# Fitting a nanobody to a DOMON-like domain

A site built largely from loops, with aromatic rings and prolines set among charged side chains, poses a mixed chemical problem. A binder has to cover the nonpolar surfaces while leaving nearby charges and backbone groups with either a partner or access to water. Here that site belonged to a DOMON-like domain-containing protein from Pseudomonadota, and the binder was a nanobody.

Target sequence: MRRALTRHPTTPCPAVETIEVEAGRTSRGGLALRYRLRGVLADLIVPGPAVPARMDGLWEHTCFEAFVSFGGDGYLEFNVAPSGRWAAYRFEGYRKGMAPFETDPPRIEVEAGASQLDVRVDLALPEAGPVRLGLTAVIEAADGGLSYWALAHPPGPPDFHRAETRVLAL

Starting nanobody: QVQLQESGGGLVQPGGSLRLSCAASGFLYRNDWLSWVRQAPGEGREWVSSILVGGGYTYYADSVKGRFTIARDNVKNTLYLLMDSLKSDDTAVYYCARIGPNLGLESWGQGTQVTVSS

Folding the sequences together gives this model.
Amino acid sequence: MRRALTRHPTTPCPAVETIEVEAGRTSRGGLALRYRLRGVLADLIVPGPAVPARMDGLWEHTCFEAFVSFGGDGYLEFNVAPSGRWAAYRFEGYRKGMAPFETDPPRIEVEAGASQLDVRVDLALPEAGPVRLGLTAVIEAADGGLSYWALAHPPGPPDFHRAETRVLAL
Amino acid sequence: QVQLQESGGGLVQPGGSLRLSCAASGFLYRNDWLSWVRQAPGEGREWVSSILVGGGYTYYADSVKGRFTIARDNVKNTLYLLMDSLKSDDTAVYYCARIGPNLGLESWGQGTQVTVSS
């Protein structure tokens, strides 16, 4: 499934033309995600390659994210930086009960050029069955400004945790 | 960094009015958003209203649009929620929060109870 992310209107970012996403299932029942950013990468801050490891606070810089619900009030949040650093959290409900989520490290592949950033991610899920999925991105411009991108922005501030952002069924 | 404290809740009859306050201690930046979020008994949290600290944007959930007004006093560093035409469905604990797309729960107040009953 292929979609475009929408930039939140209060966070302009002229350096980015599009962010396209693809989502599907892996053979083991997890998620296969692809984020393709087109734009002028010289005008963005894109973290360079690092040793893959869990790291908190990735959303403070350029970062691609997935929010996963299995039908209840709880959900998972996965963050993946272009450096190969990642994080996973669980929530008991809307912005409630945040804790680290213990999971296998995702597989992350990154290709970057002058005009495109291509990030592919395989995520393990803790249970089988249908999910509601929200895909988002935080993009840091060279001037330090952050822009917020999602499949949907309900009314209000940029807020990736609202259930209305989880518009994909898989 | 920022600490938030709600006040002004209470018992009110249907059709009545109430003003909630949220005192902020610490710094708020022009790009920060302040929000009201509520939680009724046995339900999940529900976003109610938001205001951009720097101005120019206010938002309301459909369930409260036209009845509630969010406002901010920059001098006092205080957020308000003016609630008119209250209904029993508005009964909830109301929280004030500094909400970003990924910010955690440490930017929330303790909540103030609003009860609407005859």

Nothing here was measured: every structure and outcome was predicted. A script chose the mutations, and each design was built on the running best and ranked against it. Residues are numbered sequentially along each chain, without an antibody numbering scheme.

Design 1. The predicted effect of P101Y was strongly unfavorable for binding. In the starting nanobody, this CDR3 proline nestled against target Y148, P158 and F160, and its backbone hydrogen-bonded to that of F160. With tyrosine, the binder could not be placed reliably. A compact, rigid ring probably suited these nonpolar surfaces, whereas tyrosine added bulk and removed a restraint on the loop.

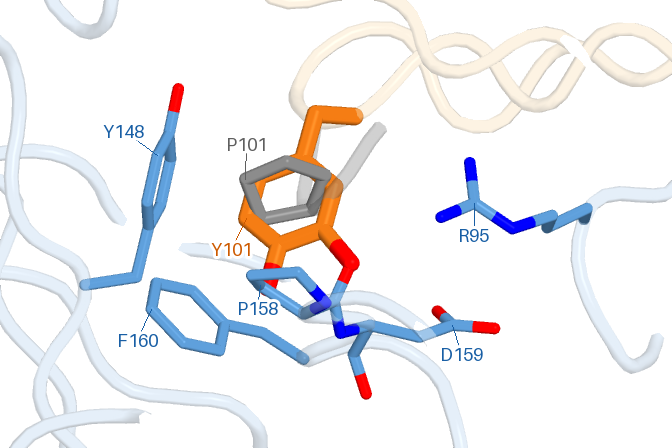
P101Y, with the old side chain in gray, the new one in orange, and target R95, Y148, P158, D159 and F160 in blue. Throughout, dashed lines are the polar contacts of just the one model drawn; a bond that most other predictions lack is treated as absent in the text.

Design 2. The binder with I99V was a weaker predicted hit than the running best. Isoleucine at this CDR3 position had only grazed target Y94, R95 and D159. Valine leaned on target P157 in a shifted pose, where binder L103 gained contacts but the backbone of binder G100 lost its hydrogen bond to target R95. Shortening the side chain may have changed how the loop settled.

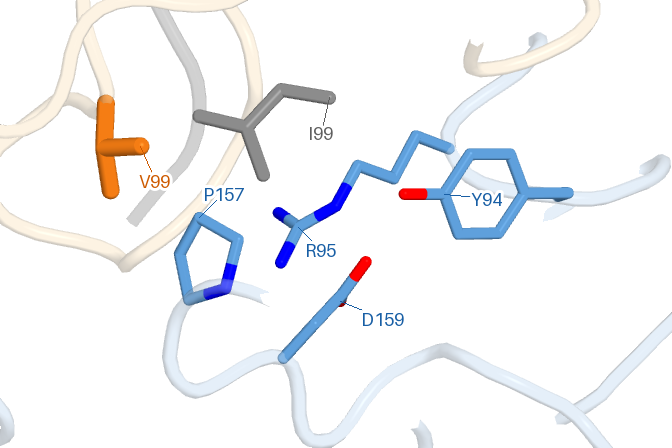
I99V beside target Y94, R95, P157 and D159.

Design 3. Judged against the running best, the I99N variant's modelled hold on the target was far looser. No dependable pose emerged, and isoleucine's faint contacts hardly explained so large a loss. Asparagine is similar in size but polar, so hydrophobic character here may have helped to support CDR3.

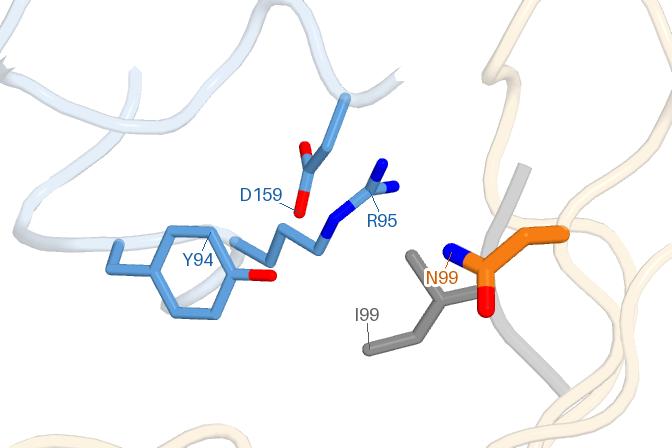
I99N with target Y94, R95 and D159.

Design 4. For the binder carrying I99Y/G100Q/L103Y, predicted association was disfavored relative to the running best. These CDR3 positions had offered little side-chain contact. Now Y99 lay against target R95, P157 and D159, Q100 hydrogen-bonded to target W59, and Y103 covered target W59 and M98. Elsewhere, binder W47 left target R162 and binder Y57 left target T10. The added contacts brought no net benefit, and no single mutation could be blamed.

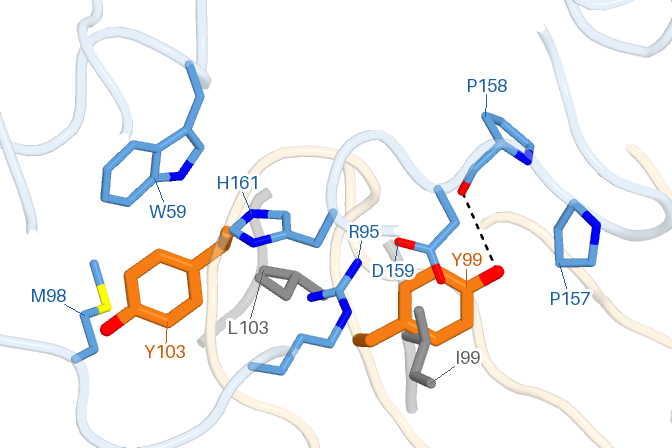
L103Y and I99Y among target W59, R95, M98, P157 and D159.

Design 5. With N102E adopted, the target was expected to be held about equally tightly. Both side chains at this CDR3 position rested on target W59 and F160. Glutamate gave up asparagine's hydrogen bond to target E65 and brought negative charge near target E65 and E77, while its backbone gained a hydrogen bond to target R95. These effects may have cancelled, and the start remained the running best.

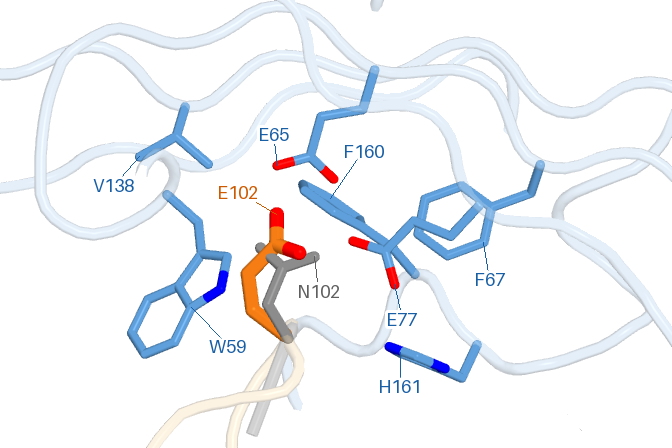
N102E surrounded by target W59, E65, E77, F160 and H161.

Design 6. The computed effect of Y57N/N102S/L105G was favorable for binding, and all three mutations were carried forward. Serine 102 stayed against target W59 and F160 and hydrogen-bonded to target E77 as well as E65. Position 57 in CDR2 lost its contact with target T10, and position 105 in CDR3 had no lasting contact before or after. A small hydroxyl plausibly suited the acidic pair, though its contribution was not isolated.

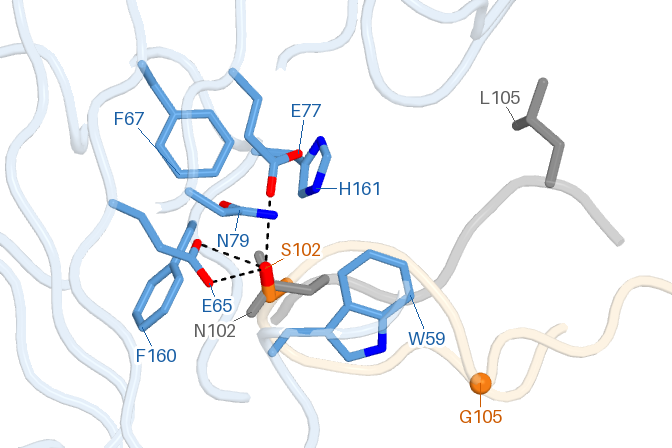
N102S and L105G with target W59, E65, E77, F160 and H161.

Design 7. The binder with I99L was a stronger predicted hit than the running best and took its place. Leucine lay against target R95, as isoleucine by now did. Binder W47 in the framework gained contact with target Y94, while binder S102 and L103 lost backbone hydrogen bonds. The contacts did not clearly explain the gain, although branching farther from the backbone may have eased the loop's fit.

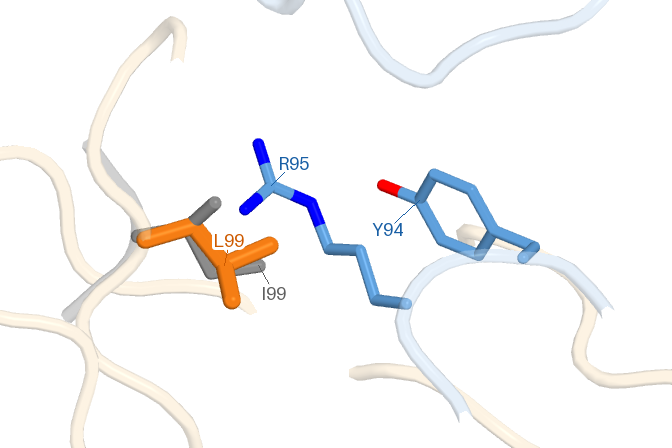
I99L next to target Y94 and R95.

Design 8. Against the running best, the E106W variant's computed grip was much looser. This CDR3 glutamate had formed a salt bridge with target R95, whereas tryptophan rested on target Y94. Binder S102 also lost touch with target F160. An aromatic contact was apparently a poor exchange for what glutamate offered near the arginine.

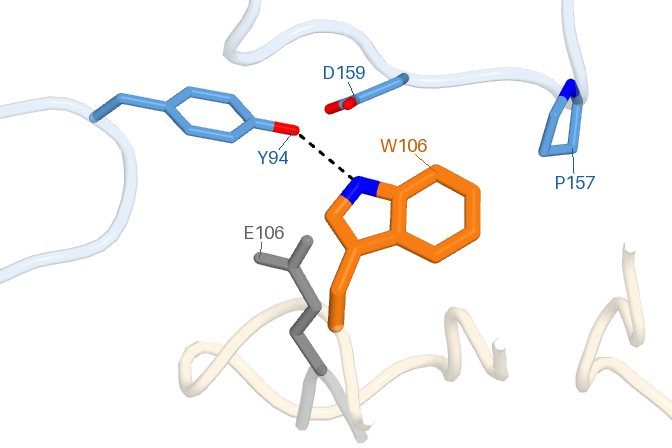
E106W with target Y94, P157 and D159, the old binder laid onto the new pose.

Design 9. For the binder carrying G100N, modelled association was strongly favored over the running best, and the mutation was kept. Asparagine preserved glycine's backbone hydrogen bond to target R95 and added a side chain against target W59. The pose shifted and brought in CDR1: binder Y29 met target W59 and E60, and binder R30 formed a salt bridge with target E140. Framework residues R45 and W47 gave up contacts, so the benefit probably reflected a broader reseating of the nanobody.

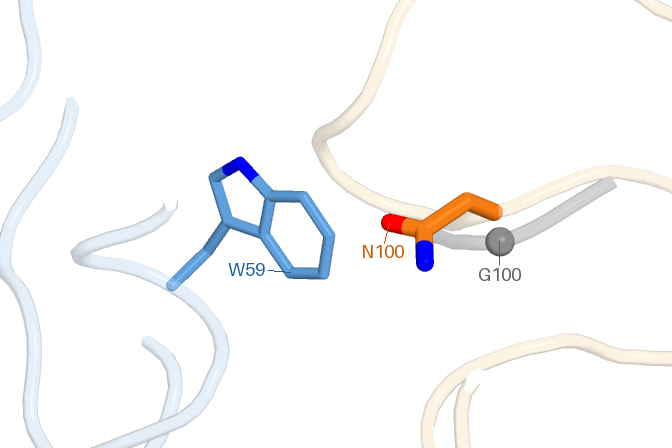
G100N alongside target W59.

Design 10. With N100Y in place, the target was predicted to be held more weakly. The backbone hydrogen bond to target R95 survived, but the contact with target W59 did not. Binder Y29 and R30 lost their new contacts as binder R45 returned to the target. Tyrosine may have been too large for the arrangement that asparagine allowed.

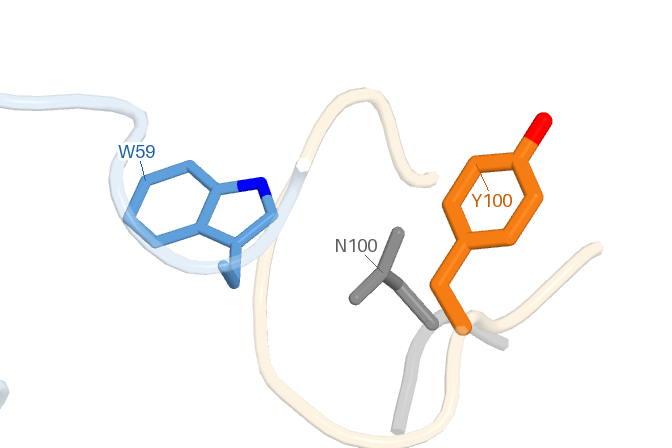
N100Y shown with target W59.

Design 11. The modelled effect of Y29W/L52P/L103G was unfavorable for binding. Tryptophan failed to keep tyrosine's contacts with target W59 and E60, and proline in CDR2 lost leucine's light touch on target T11 and Y148. Binder L103 had sat against target W59 and M98, whereas glycine only skimmed the surface. The pose moved and binder R30 disengaged, but the cost could not be divided among the mutations.

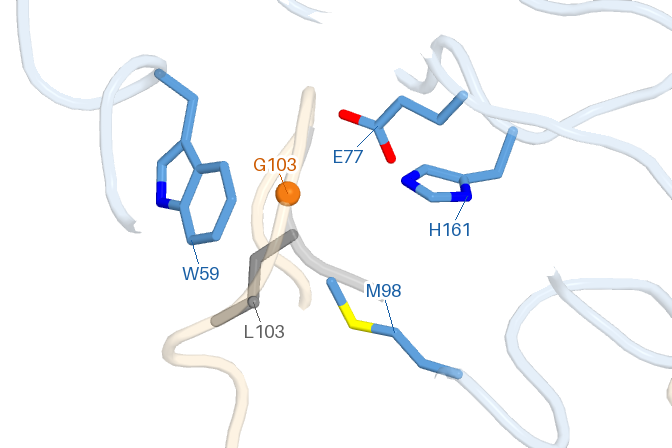
L103G with target W59, E77, M98 and H161.

Design 12. The binder with R30V was a far weaker predicted hit than the running best. This CDR1 arginine had paired with target E140, hydrogen-bonded to the backbone of target G144 and lain along target L146. Valine, short and uncharged, made no persistent contact. Neighboring binder residues Y29 and N31 also lost interactions as the pose changed, suggesting that arginine anchored the loop.

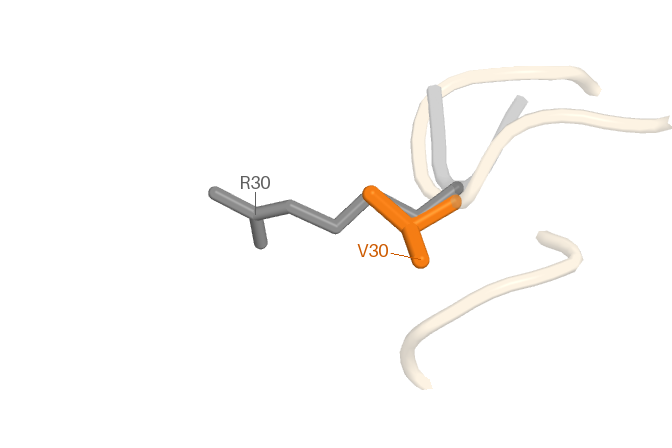
R30V, with the old binder laid onto the new pose and no target residue near enough to draw.

Design 13. Compared with the running best, the N57F variant's expected hold was looser. In the current pose, this CDR2 asparagine hydrogen-bonded to the backbone of target T10. Phenylalanine could rest on T10, but its ring could not supply that bond. The binder shifted and lost the Y29 contacts and R30 salt bridge, so the polar link may have helped to set its orientation.

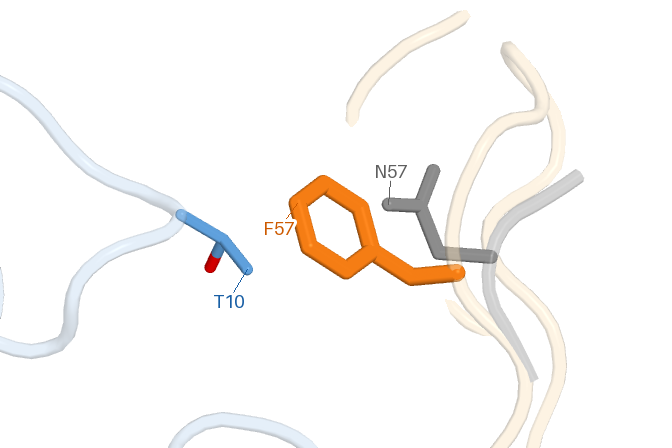
N57F beside target T10.

Design 14. For the binder carrying L103G alone, computed association was strongly disfavored relative to the running best. Leucine's close fit with target W59 and M98 disappeared, as did its backbone hydrogen bond to target R95, and CDR1 again lost contacts. Glycine probably left nonpolar surface uncovered and loosened CDR3. Why the same mutation cost less within design 11 was unclear.

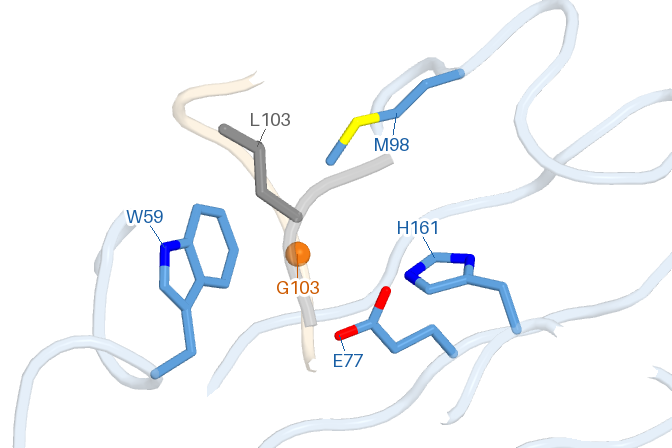
L103G among target W59, E77, M98 and H161.

Design 15. Had E106D been adopted, the target would have been held much more weakly, according to the prediction. Glutamate by now only brushed target Y94 and R95, and aspartate still brushed R95. Farther away, binder R30 lost its salt bridge and binder W33 left target Y148. The local contacts did not explain the size of the drop, but negative charge alone was evidently insufficient.

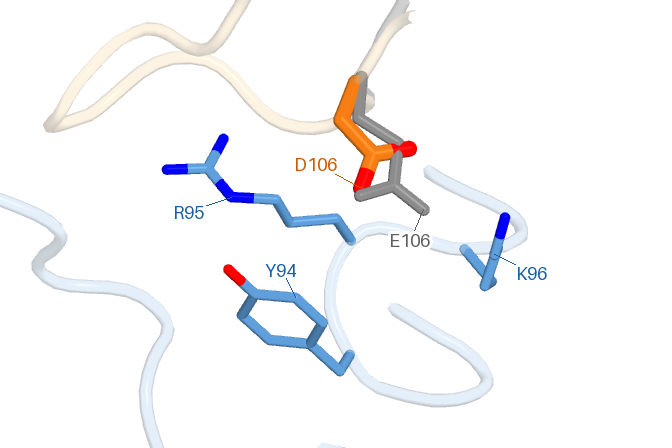
E106D near target Y94, R95 and K96.

Design 16. The predicted effect of L99I/L103S/G105D was unfavorable for binding. Isoleucine made only glancing contact with target R95, where leucine had sat snugly. Serine kept contact with target W59 and gained a backbone hydrogen bond to target H161, but missed target M98. Aspartate still bonded to R95 through its backbone, yet lacked glycine's backbone-to-backbone link. Any of these CDR3 losses could have contributed.

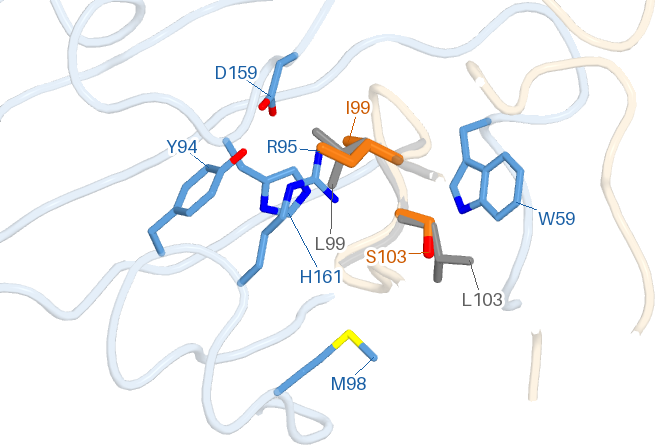
L103S and L99I with target W59, Y94, R95, M98, D159 and H161.

The best overall was design 9, which carried Y57N/I99L/G100N/N102S/L105G. It ranked far above the start, and its interface was predicted with confidence.

Final nanobody: QVQLQESGGGLVQPGGSLRLSCAASGFLYRNDWLSWVRQAPGEGREWVSSILVGGGNTYYADSVKGRFTIARDNVKNTLYLLMDSLKSDDTAVYYCARLNPSLGGESWGQGTQVTVSS

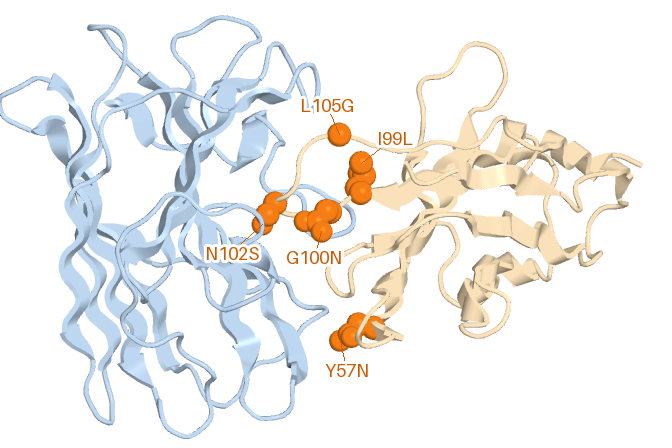
The final complex, with the target in pale blue, the binder in pale orange, and side chains that differ from the start as orange spheres.

For this target, the predictions favored a CDR3 that combined modest side chains with backbone hydrogen bonds, especially to target R95. Proline at binder position 101 fitted target Y148, P158 and F160, leucine at 99 lay on target R95, and asparagine at 100 and leucine at 103 covered target W59. Serine at 102 supplied a hydroxyl to target E65, and glycine at 105 paired with the target backbone, though neither was tested alone. Position 106 did best as glutamate.

Outside CDR3, the favored pose had arginine at binder position 30 reaching target E140, tyrosine at 29 on target W59 and E60, and asparagine at 57 bonding to the backbone of target T10. Binder W33 and W47, never varied, lay over the target loop around P157. The predictions argued against large aromatics at 57, 100, 101 or 106, a shorter or polar residue at 99, and trimming the side chains at 30, 103 or 106. Several losing designs regained framework contacts while giving up those of CDR1, so the preferred binder kept CDR1 and CDR3 engaged together.